# Shaping a nanobody against an S18 acetyltransferase

A lone tryptophan sits in a loop at the binding site on our target, ribosomal protein S18-alanine N-acetyltransferase from Acidobacteriota. The rest of the site mixes oily side chains with charged ones. The binder is a nanobody, numbered sequentially along its chain, whose binding loops are CDR1, CDR2 and CDR3.

Target: MKIRQFSTEDVNSLLAIQVKCPAAAGWLDSDYVRLAGYPGGMILVAELETMDPPKVLGFAAFHRVIDEADLGNIAVDPAHQRQGIGRALLREARRRLQAAGAKRVFLEVRESNHSALQLYYSLGFGLQTRRKEYYRDPVEDALVLCWELFPPADLPATPL

Starting nanobody: QVQLQESGGGLVEAGGSLRLSCLGSGLITLFREVGWFRQAPGKEREFVASIKVFFGKTNYADSVKGRFTISRDNAKNTVYLQMSSLKPEDTAVYYCAGDNVGLYSVWGQGTQVTVSS

Structure prediction before any mutation:
Amino acid sequence: MKIRQFSTEDVNSLLAIQVKCPAAAGWLDSDYVRLAGYPGGMILVAELETMDPPKVLGFAAFHRVIDEADLGNIAVDPAHQRQGIGRALLREARRRLQAAGAKRVFLEVRESNHSALQLYYSLGFGLQTRRKEYYRDPVEDALVLCWELFPPADLPATPL
Amino acid sequence: QVQLQESGGGLVEAGGSLRLSCLGSGLITLFREVGWFRQAPGKEREFVASIKVFFGKTNYADSVKGRFTISRDNAKNTVYLQMSSLKPEDTAVYYCAGDNVGLYSVWGQGTQVTVSS
Repeated sequence: MKIRQFSTEDVNSLLAIQVKCPAAAGWLDSDYVRLAGYPGGMILVAELETMDPPKVLGFAAFHRVIDEADLGNIAVDPAHQRQGIGRALLREARRRLQAAGAKRVFLEVRESNHSALQLYYSLGFGLQTRRKEYYRDPVEDALVLCWELFPPADLPATPL
Repeated sequence: QVQLQESGGGLVEAGGSLRLSCLGSGLITLFREVGWFRQAPGKEREFVASIKVFFGKTNYADSVKGRFTISRDNAKNTVYLQMSSLKPEDTAVYYCAGDNVGLYSVWGQGTQVTVSS
């Protein structure tokens, strides 16, 4: 499995995965293209390169402004979920965002989305705040999570 | 630091329409999200609508859904609130605010909207 930058040829593959994932944001093809053209835009694609042609398994889309980034959309093909693809996308995103100068990554997530919350917390996201009735259909609060990309270097490594 | 300035407030009859503008002194794409809030005399400030500046996702309070539309023009550094089917209870000072870190940290001065019955 390879994680690479999005190209415009990927749009139909991303839309095909998005429609299978109810928790993903409902972006249009033009949203992906516009984000990819913005200097702070970053879309990563997870690809099974051992297939011919290579198969897109998932993606994650970010927008960085100065030292902060927002995770705008993420999805993994349901046929390949729970194989660490979401985790791999986010770890590579962290590496690239750090290199670009980002210090923090933010996201919103439905409080009922327990599988996504488990993934995000396991990576080191922490709860930042709650946005009451942020989501619709159904109405639900969003949890705003923050991922500190440069934690203090002197944190204890082991229990005393 | 991007500053925000509201305009387009005024007096309008019930059932009428008004468009508010929120102009950034710099790139509004420095915010994750821009929101409109309102405060009537003697009441707490309440959420009206928000938009993720780059991604375009919108949210609305139930009291305005179907009547108000938030939009943005990133090239003009402006967020709009199109208000239609206005009611006397929409009378308030309207504020735009920019969200950097899950908190609305930058606020405009406000613009008065008055809806006569």

All structures and outcomes here are a model's predictions, plausible but untested. Each variant edits the nanobody and is compared with the reference, the best design so far.

## Variant 1

Q: Is the variant with Thr29 to Leu, Asn100 to Arg and Val101 to Thr predicted to outperform the reference?

A: Yes, it is predicted to bind better and becomes the reference. In CDR3, Asn100 only grazes target Glu68, whereas Arg100 forms salt bridges with target Asp67 and Glu68. Thr101 adds a backbone hydrogen bond to target Gln128, while Leu29 in CDR1 stays peripheral. Charge pairing plausibly helps, but no edit is isolated.

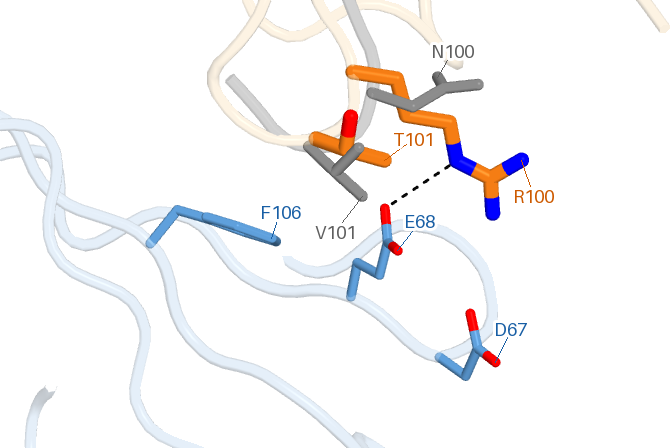
Asn100 to Arg and Val101 to Thr near target Asp67, Glu68 and Phe106, with old side chains gray, new ones orange and the target blue. Here and below, any dashes link polar atoms that lie close in one sampled model; a bond that most other predictions lack is treated as absent in the text.

## Variant 2

Q: Do Arg32 to His, Glu33 to Val and Phe55 to Gln hurt predicted binding?

A: Yes, badly, and the model cannot place the nanobody reliably. The edits remove CDR1's salt bridges, from Arg32 to target Asp70 and Glu108 and from Glu33 to target Arg131. They also replace the CDR2 ring lying against target Trp27 and Leu35. Any of these losses could matter.

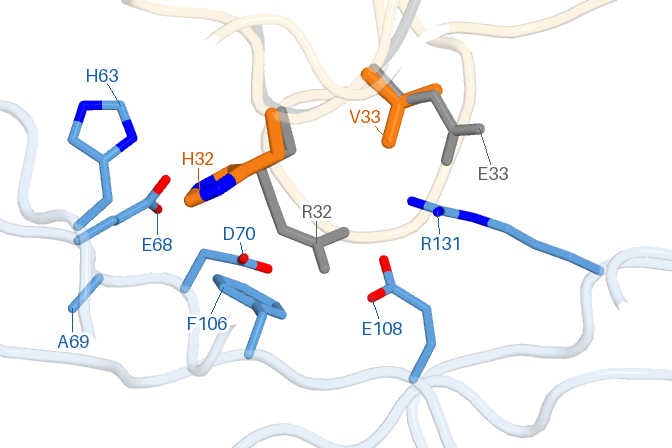
Arg32 to His and Glu33 to Val, with target Asp70, Glu108 and Arg131.

## Variant 3

Q: True or false: with Phe54 to Ile and Gly56 to Pro, predicted binding is weaker.

A: False; it is predicted to be far tighter, making this the reference. In CDR2, Ile54 keeps target Tyr38 and His63 but releases Leu35. Gly56 has no stable partner, whereas Pro56 rests on target Trp27 and Asp31. Proline may also stiffen the loop, and neighbouring Phe55 now reaches target Phe62 and Leu71.

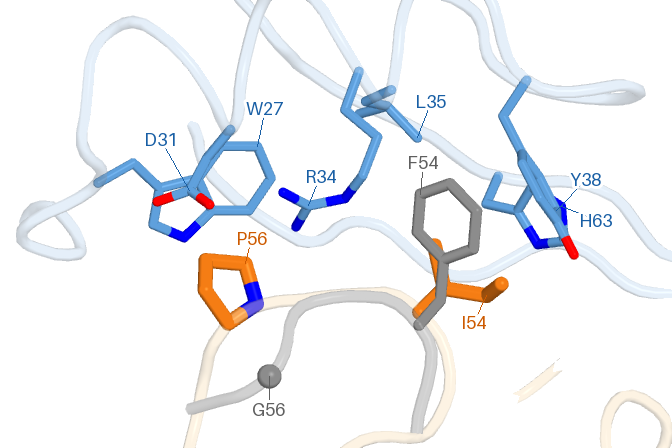
Phe54 to Ile and Gly56 to Pro, with target Trp27, Asp31, Tyr38 and His63.

## Variant 4

Q: True or false: Ile54 to Thr, Phe55 to Trp and Pro56 to Trp would cost predicted binding.

A: True, the predicted loss is large. Thr54 keeps the same partners, but Trp55 loses target Phe62, His63 and Leu71, and Trp56 leaves target Trp27. Adjacent tryptophans may be too bulky here.

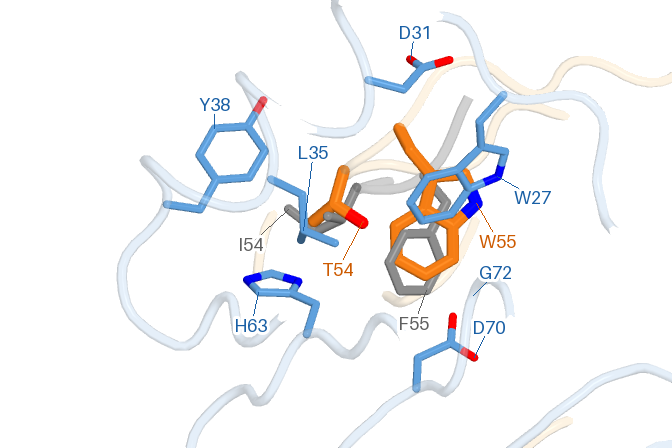
Phe55 to Trp and Ile54 to Thr, with target Trp27, Leu35, Tyr38 and His63.

## Variant 5

Q: Up, down or flat: how do Ile54 to Phe and Ser105 to Thr affect predicted binding?

A: Flat in the model, so the reference stays. Phe54 keeps target Tyr38 and His63 and adds Val65, while CDR3 position 105 has no lasting contact either way. Either hydrophobic residue seems acceptable at 54, hinting that Pro56 matters more in variant 3.

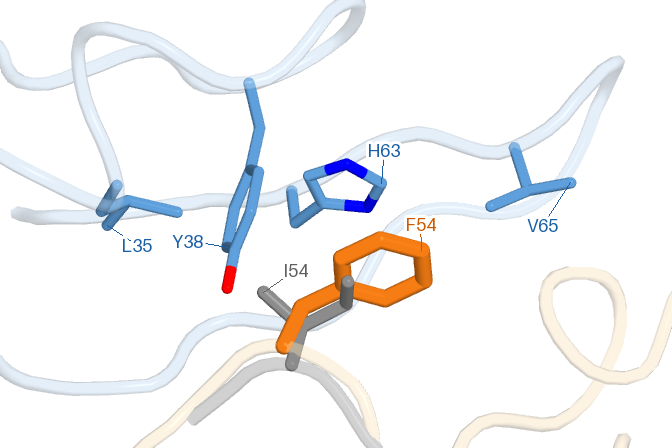
Ile54 to Phe, with target Tyr38, His63 and Val65.

## Variant 6

Q: Is Arg32 to Leu predicted to be affinity-enhancing, affinity-reducing or affinity-neutral?

A: Affinity-reducing, the model says. Leu32 touches target Asp70 but gives up arginine's salt bridges to target Asp70 and Glu108, along with its packing on Phe106. An oily side chain probably suits these acids poorly.

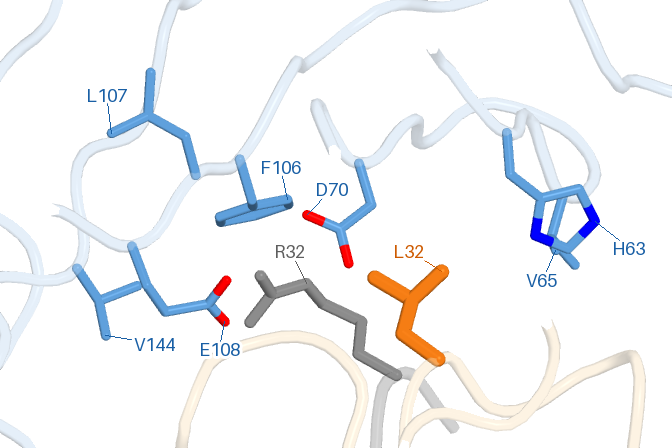
Arg32 to Leu, with target Asp70, Phe106 and Glu108.

## Variant 7

Q: Is the Lys52 to Ile variant expected to outperform the reference?

A: No, it is predicted to bind far worse. Lys52 in CDR2 also pairs with target Asp70 and Glu108, whereas Ile52 merely brushes target Tyr134. The acids appear to need this lysine even with Arg32 present.

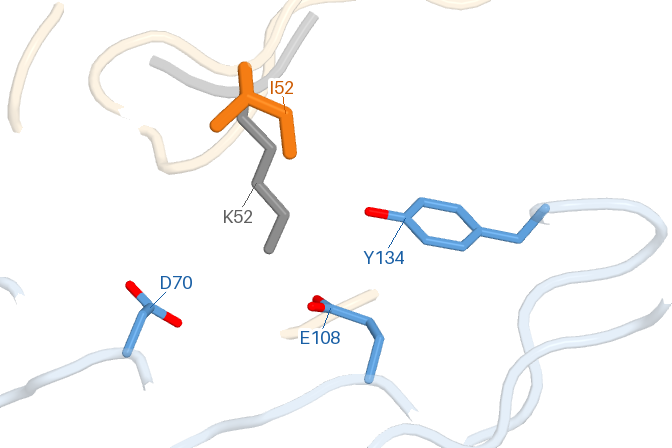
Lys52 to Ile, with target Asp70, Glu108 and Tyr134.

## Variant 8

Q: Does Phe55 to Leu hurt predicted binding?

A: No, predicted binding is essentially unchanged, and Phe55 stays. Leucine misses target Phe62 and Leu71 but still packs against target Trp27, Leu35, His63, Asp70 and Gly72. Hydrophobic filling seems to count for more than an aromatic ring.

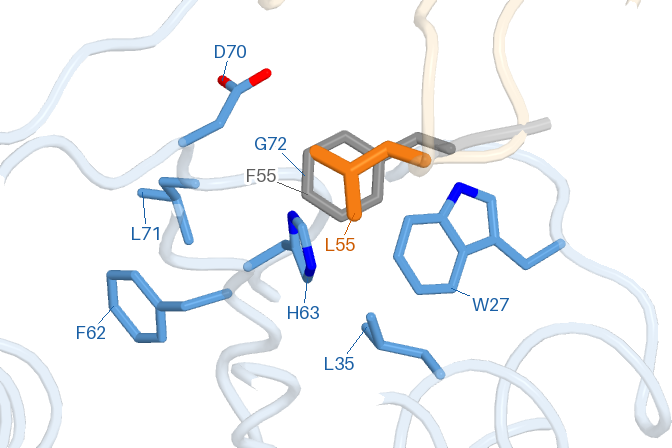
Phe55 to Leu, with target Trp27, Leu35, Phe62, His63 and Leu71.

## Variant 9

Q: True or false: with Lys52 to Tyr and Pro56 to Ile, the nanobody is expected to bind less tightly.

A: True, predicted binding is far weaker, with no dependable binding geometry. Both the charge facing target Asp70 and Glu108 and the proline on target Trp27 are gone. Given variant 7, losing the lysine could be explanation enough.

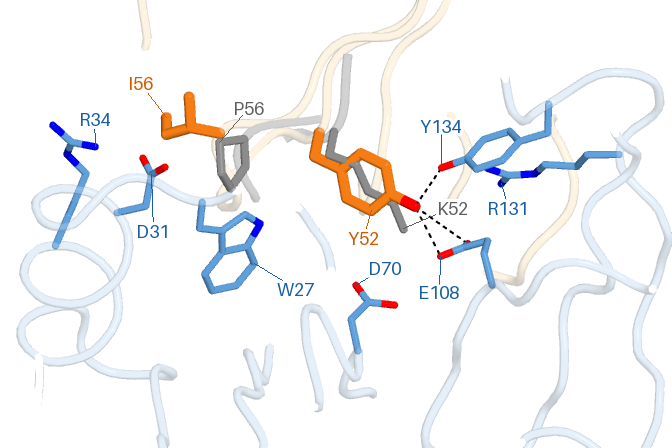
Lys52 to Tyr and Pro56 to Ile, with target Trp27, Asp70 and Glu108.

## Variant 10

Q: True or false: Val53 to Thr and Ser105 to Thr would cost predicted binding.

A: False; predicted binding improves, and this becomes the reference. Neither position, in CDR2 and CDR3 respectively, holds a steady contact before or after. The nanobody's Arg32 gains packing against target Asp70, but the contacts do not really explain the result.

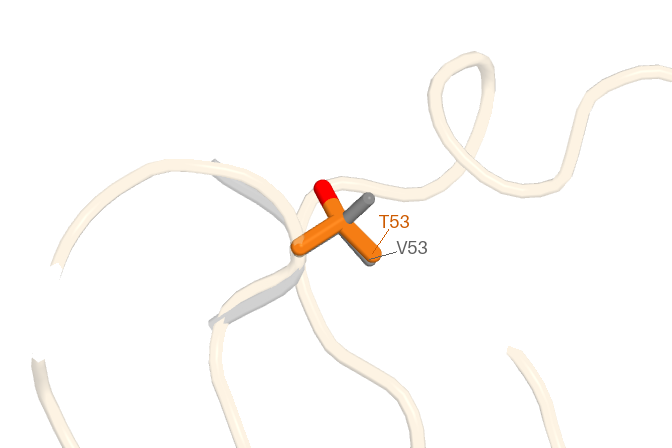
Val53 to Thr, with no target residue near enough to draw.

## Variant 11

Q: Up, down or flat: where do Glu33 to Gln and Asp99 to Glu send predicted binding?

A: Down, in the model. In CDR3, Glu99 preserves the salt bridge to target Arg131. Neutral Gln33 loses its own bridge to that arginine and its hydrogen bond to target Tyr134, making it the likelier cause.

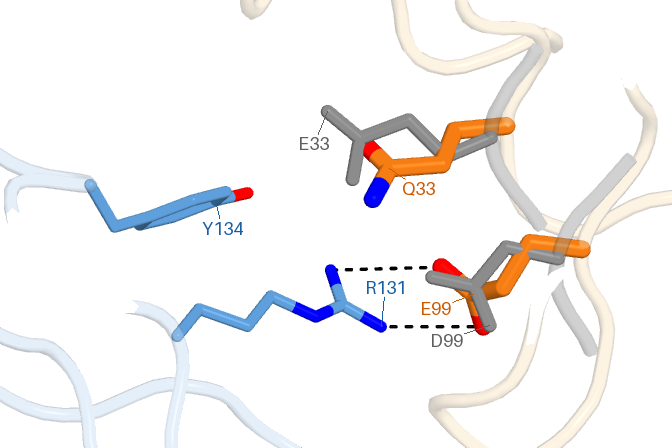
Glu33 to Gln and Asp99 to Glu, with target Arg131 and Tyr134.

## Variant 12

Q: Is Leu30 to Arg predicted to enhance affinity, reduce it or leave it alone?

A: It enhances predicted affinity and joins the reference. Leu30 in CDR1 lies against target Val65 and Ile66. Arginine keeps the Ile66 contact and adds a salt bridge to target Asp67, so its long stem and charged tip both seem useful.

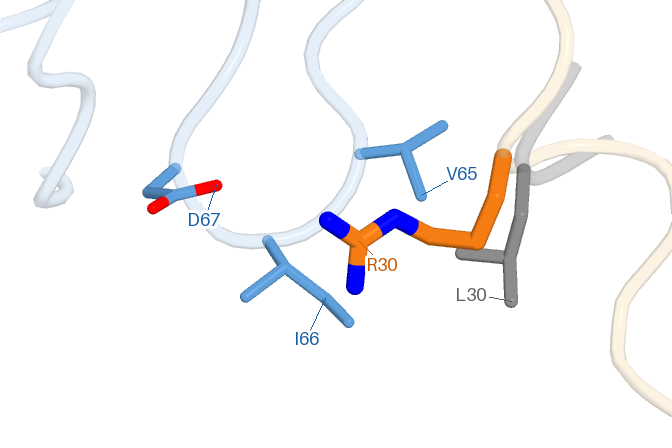
Leu30 to Arg, with target Val65, Ile66 and Asp67.

## Variant 13

Q: Is the Gly102 to Thr variant predicted to outperform the reference?

A: No, its predicted binding is much worse. Gly102 in CDR3 skims target Thr129, Arg131 and Val144. Threonine packs against Thr129, but the nanobody's Lys52 loses target Asp70, and its Tyr104 stops packing on target Arg131. The added bulk may displace the binder.

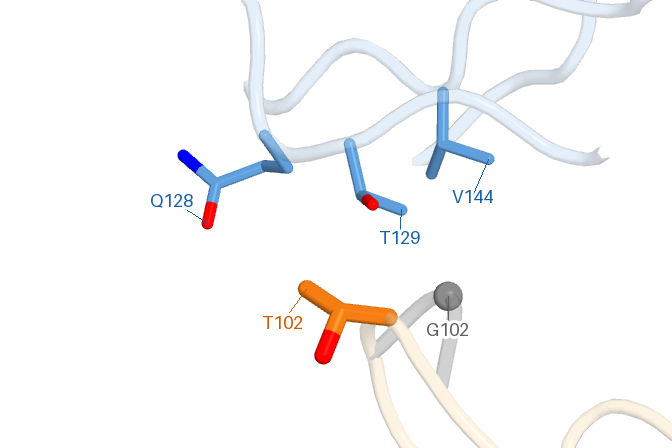
Gly102 to Thr, with target Gln128, Thr129 and Val144.

## Variant 14

Q: Do Lys52 to Thr, Ile54 to Phe and Leu103 to Arg hurt predicted binding?

A: Yes, predicted binding suffers. Thr52 forfeits the salt bridges to target Asp70 and Glu108, probably the main cost. Phe54 adds packing on target Leu35 and a backbone hydrogen bond to target Arg34, while CDR3 position 103 still only grazes target Thr129.

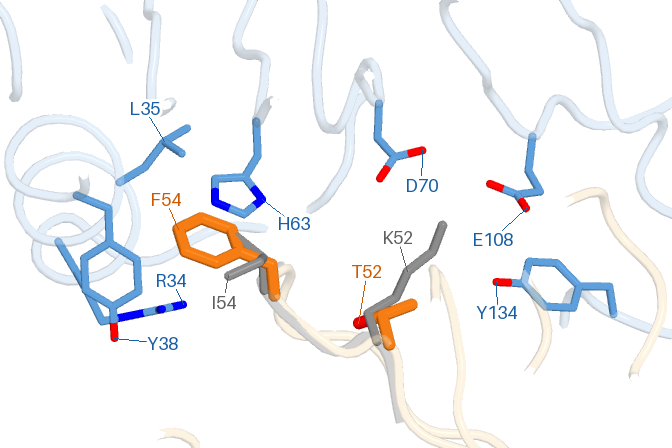
Ile54 to Phe and Lys52 to Thr, with target Arg34, Leu35, Asp70 and Glu108.

## Variant 15

Q: True or false: Lys52 to Gln with Asp99 to Lys gives looser predicted binding.

A: True, it is predicted to be much looser. Gln52 trades its salt bridges for a hydrogen bond to target Tyr134. Lys99 puts a positive charge beside target Arg131, where aspartate offers a negative one. Both edits plausibly contribute.

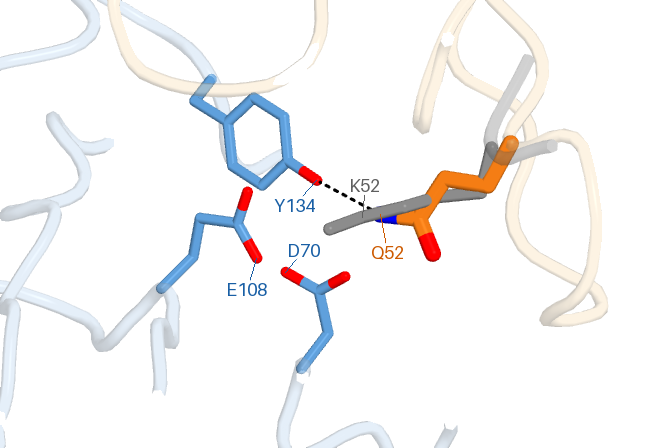
Lys52 to Gln, with target Asp70, Glu108 and Tyr134.

## Variant 16

Q: True or false: Arg32 to Phe would cost some predicted binding.

A: True, the model shows a loss. The ring packs broadly against target His63, Val65, Glu68, Ala69 and Asp70, but cannot form arginine's salt bridges to Asp70 and Glu108. As with leucine, packing seems a poor substitute for charge.

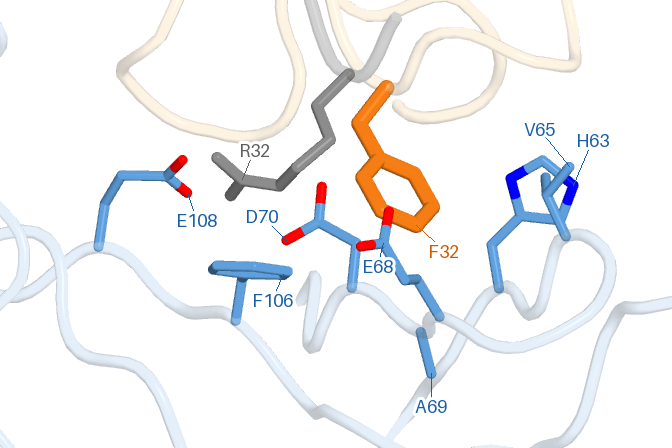
Arg32 to Phe, with target His63, Val65, Asp70 and Glu108.

## Variant 17

Q: Up, down or flat: how does Arg30 to Glu affect predicted binding?

A: Down, according to the model. Glu30 loses the salt bridge to target Asp67 and makes only glancing contact with target Val65 and Ile66. A negative charge probably fits this acidic edge poorly.

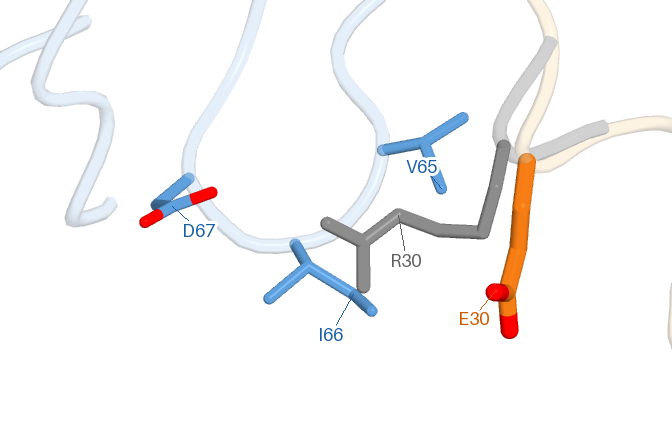
Arg30 to Glu, with target Val65, Ile66 and Asp67.

## What this target wants

The best design is variant 12, which also carries the edits of variants 1, 3 and 10. It is predicted to bind far better than the start, with a confidently modelled interface.

Final nanobody: QVQLQESGGGLVEAGGSLRLSCLGSGLILRFREVGWFRQAPGKEREFVASIKTIFPKTNYADSVKGRFTISRDNAKNTVYLQMSSLKPEDTAVYYCAGDRTGLYTVWGQGTQVTVSS

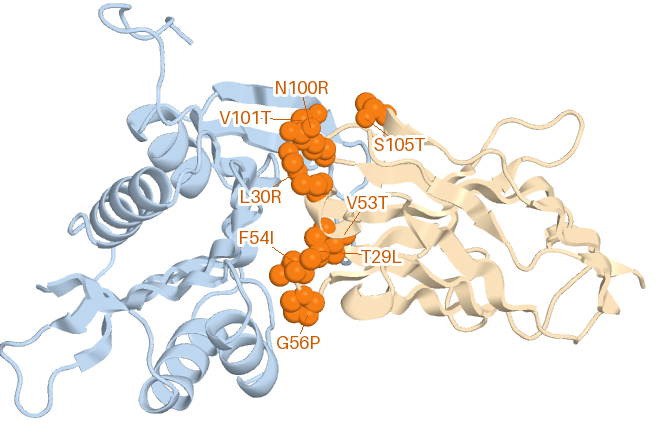
The final complex, with the target pale blue, the nanobody pale orange and side chains that differ from the start as orange spheres.

The predictions favor matched charges. The binder's Arg32 and Lys52 pair with target Asp70 and Glu108, while its Arg30 and Arg100 meet target Asp67 and Glu68. Target Arg131 calls for acids, supplied by the binder's Glu33 and Asp99, with Tyr104 packed alongside.

In CDR2, they favor Ile or Phe at 54 against target Tyr38 and His63, Phe or Leu at 55 against target Trp27 and Leu35, and Pro at 56 on that same tryptophan.

They argue against removing the positive charge at binder position 32 or 52, placing an acid at 30, or enlarging Gly102. Less certainly, because these edits come only in combinations, they discourage tryptophans at 55 and 56 and losing the acids at 33 and 99.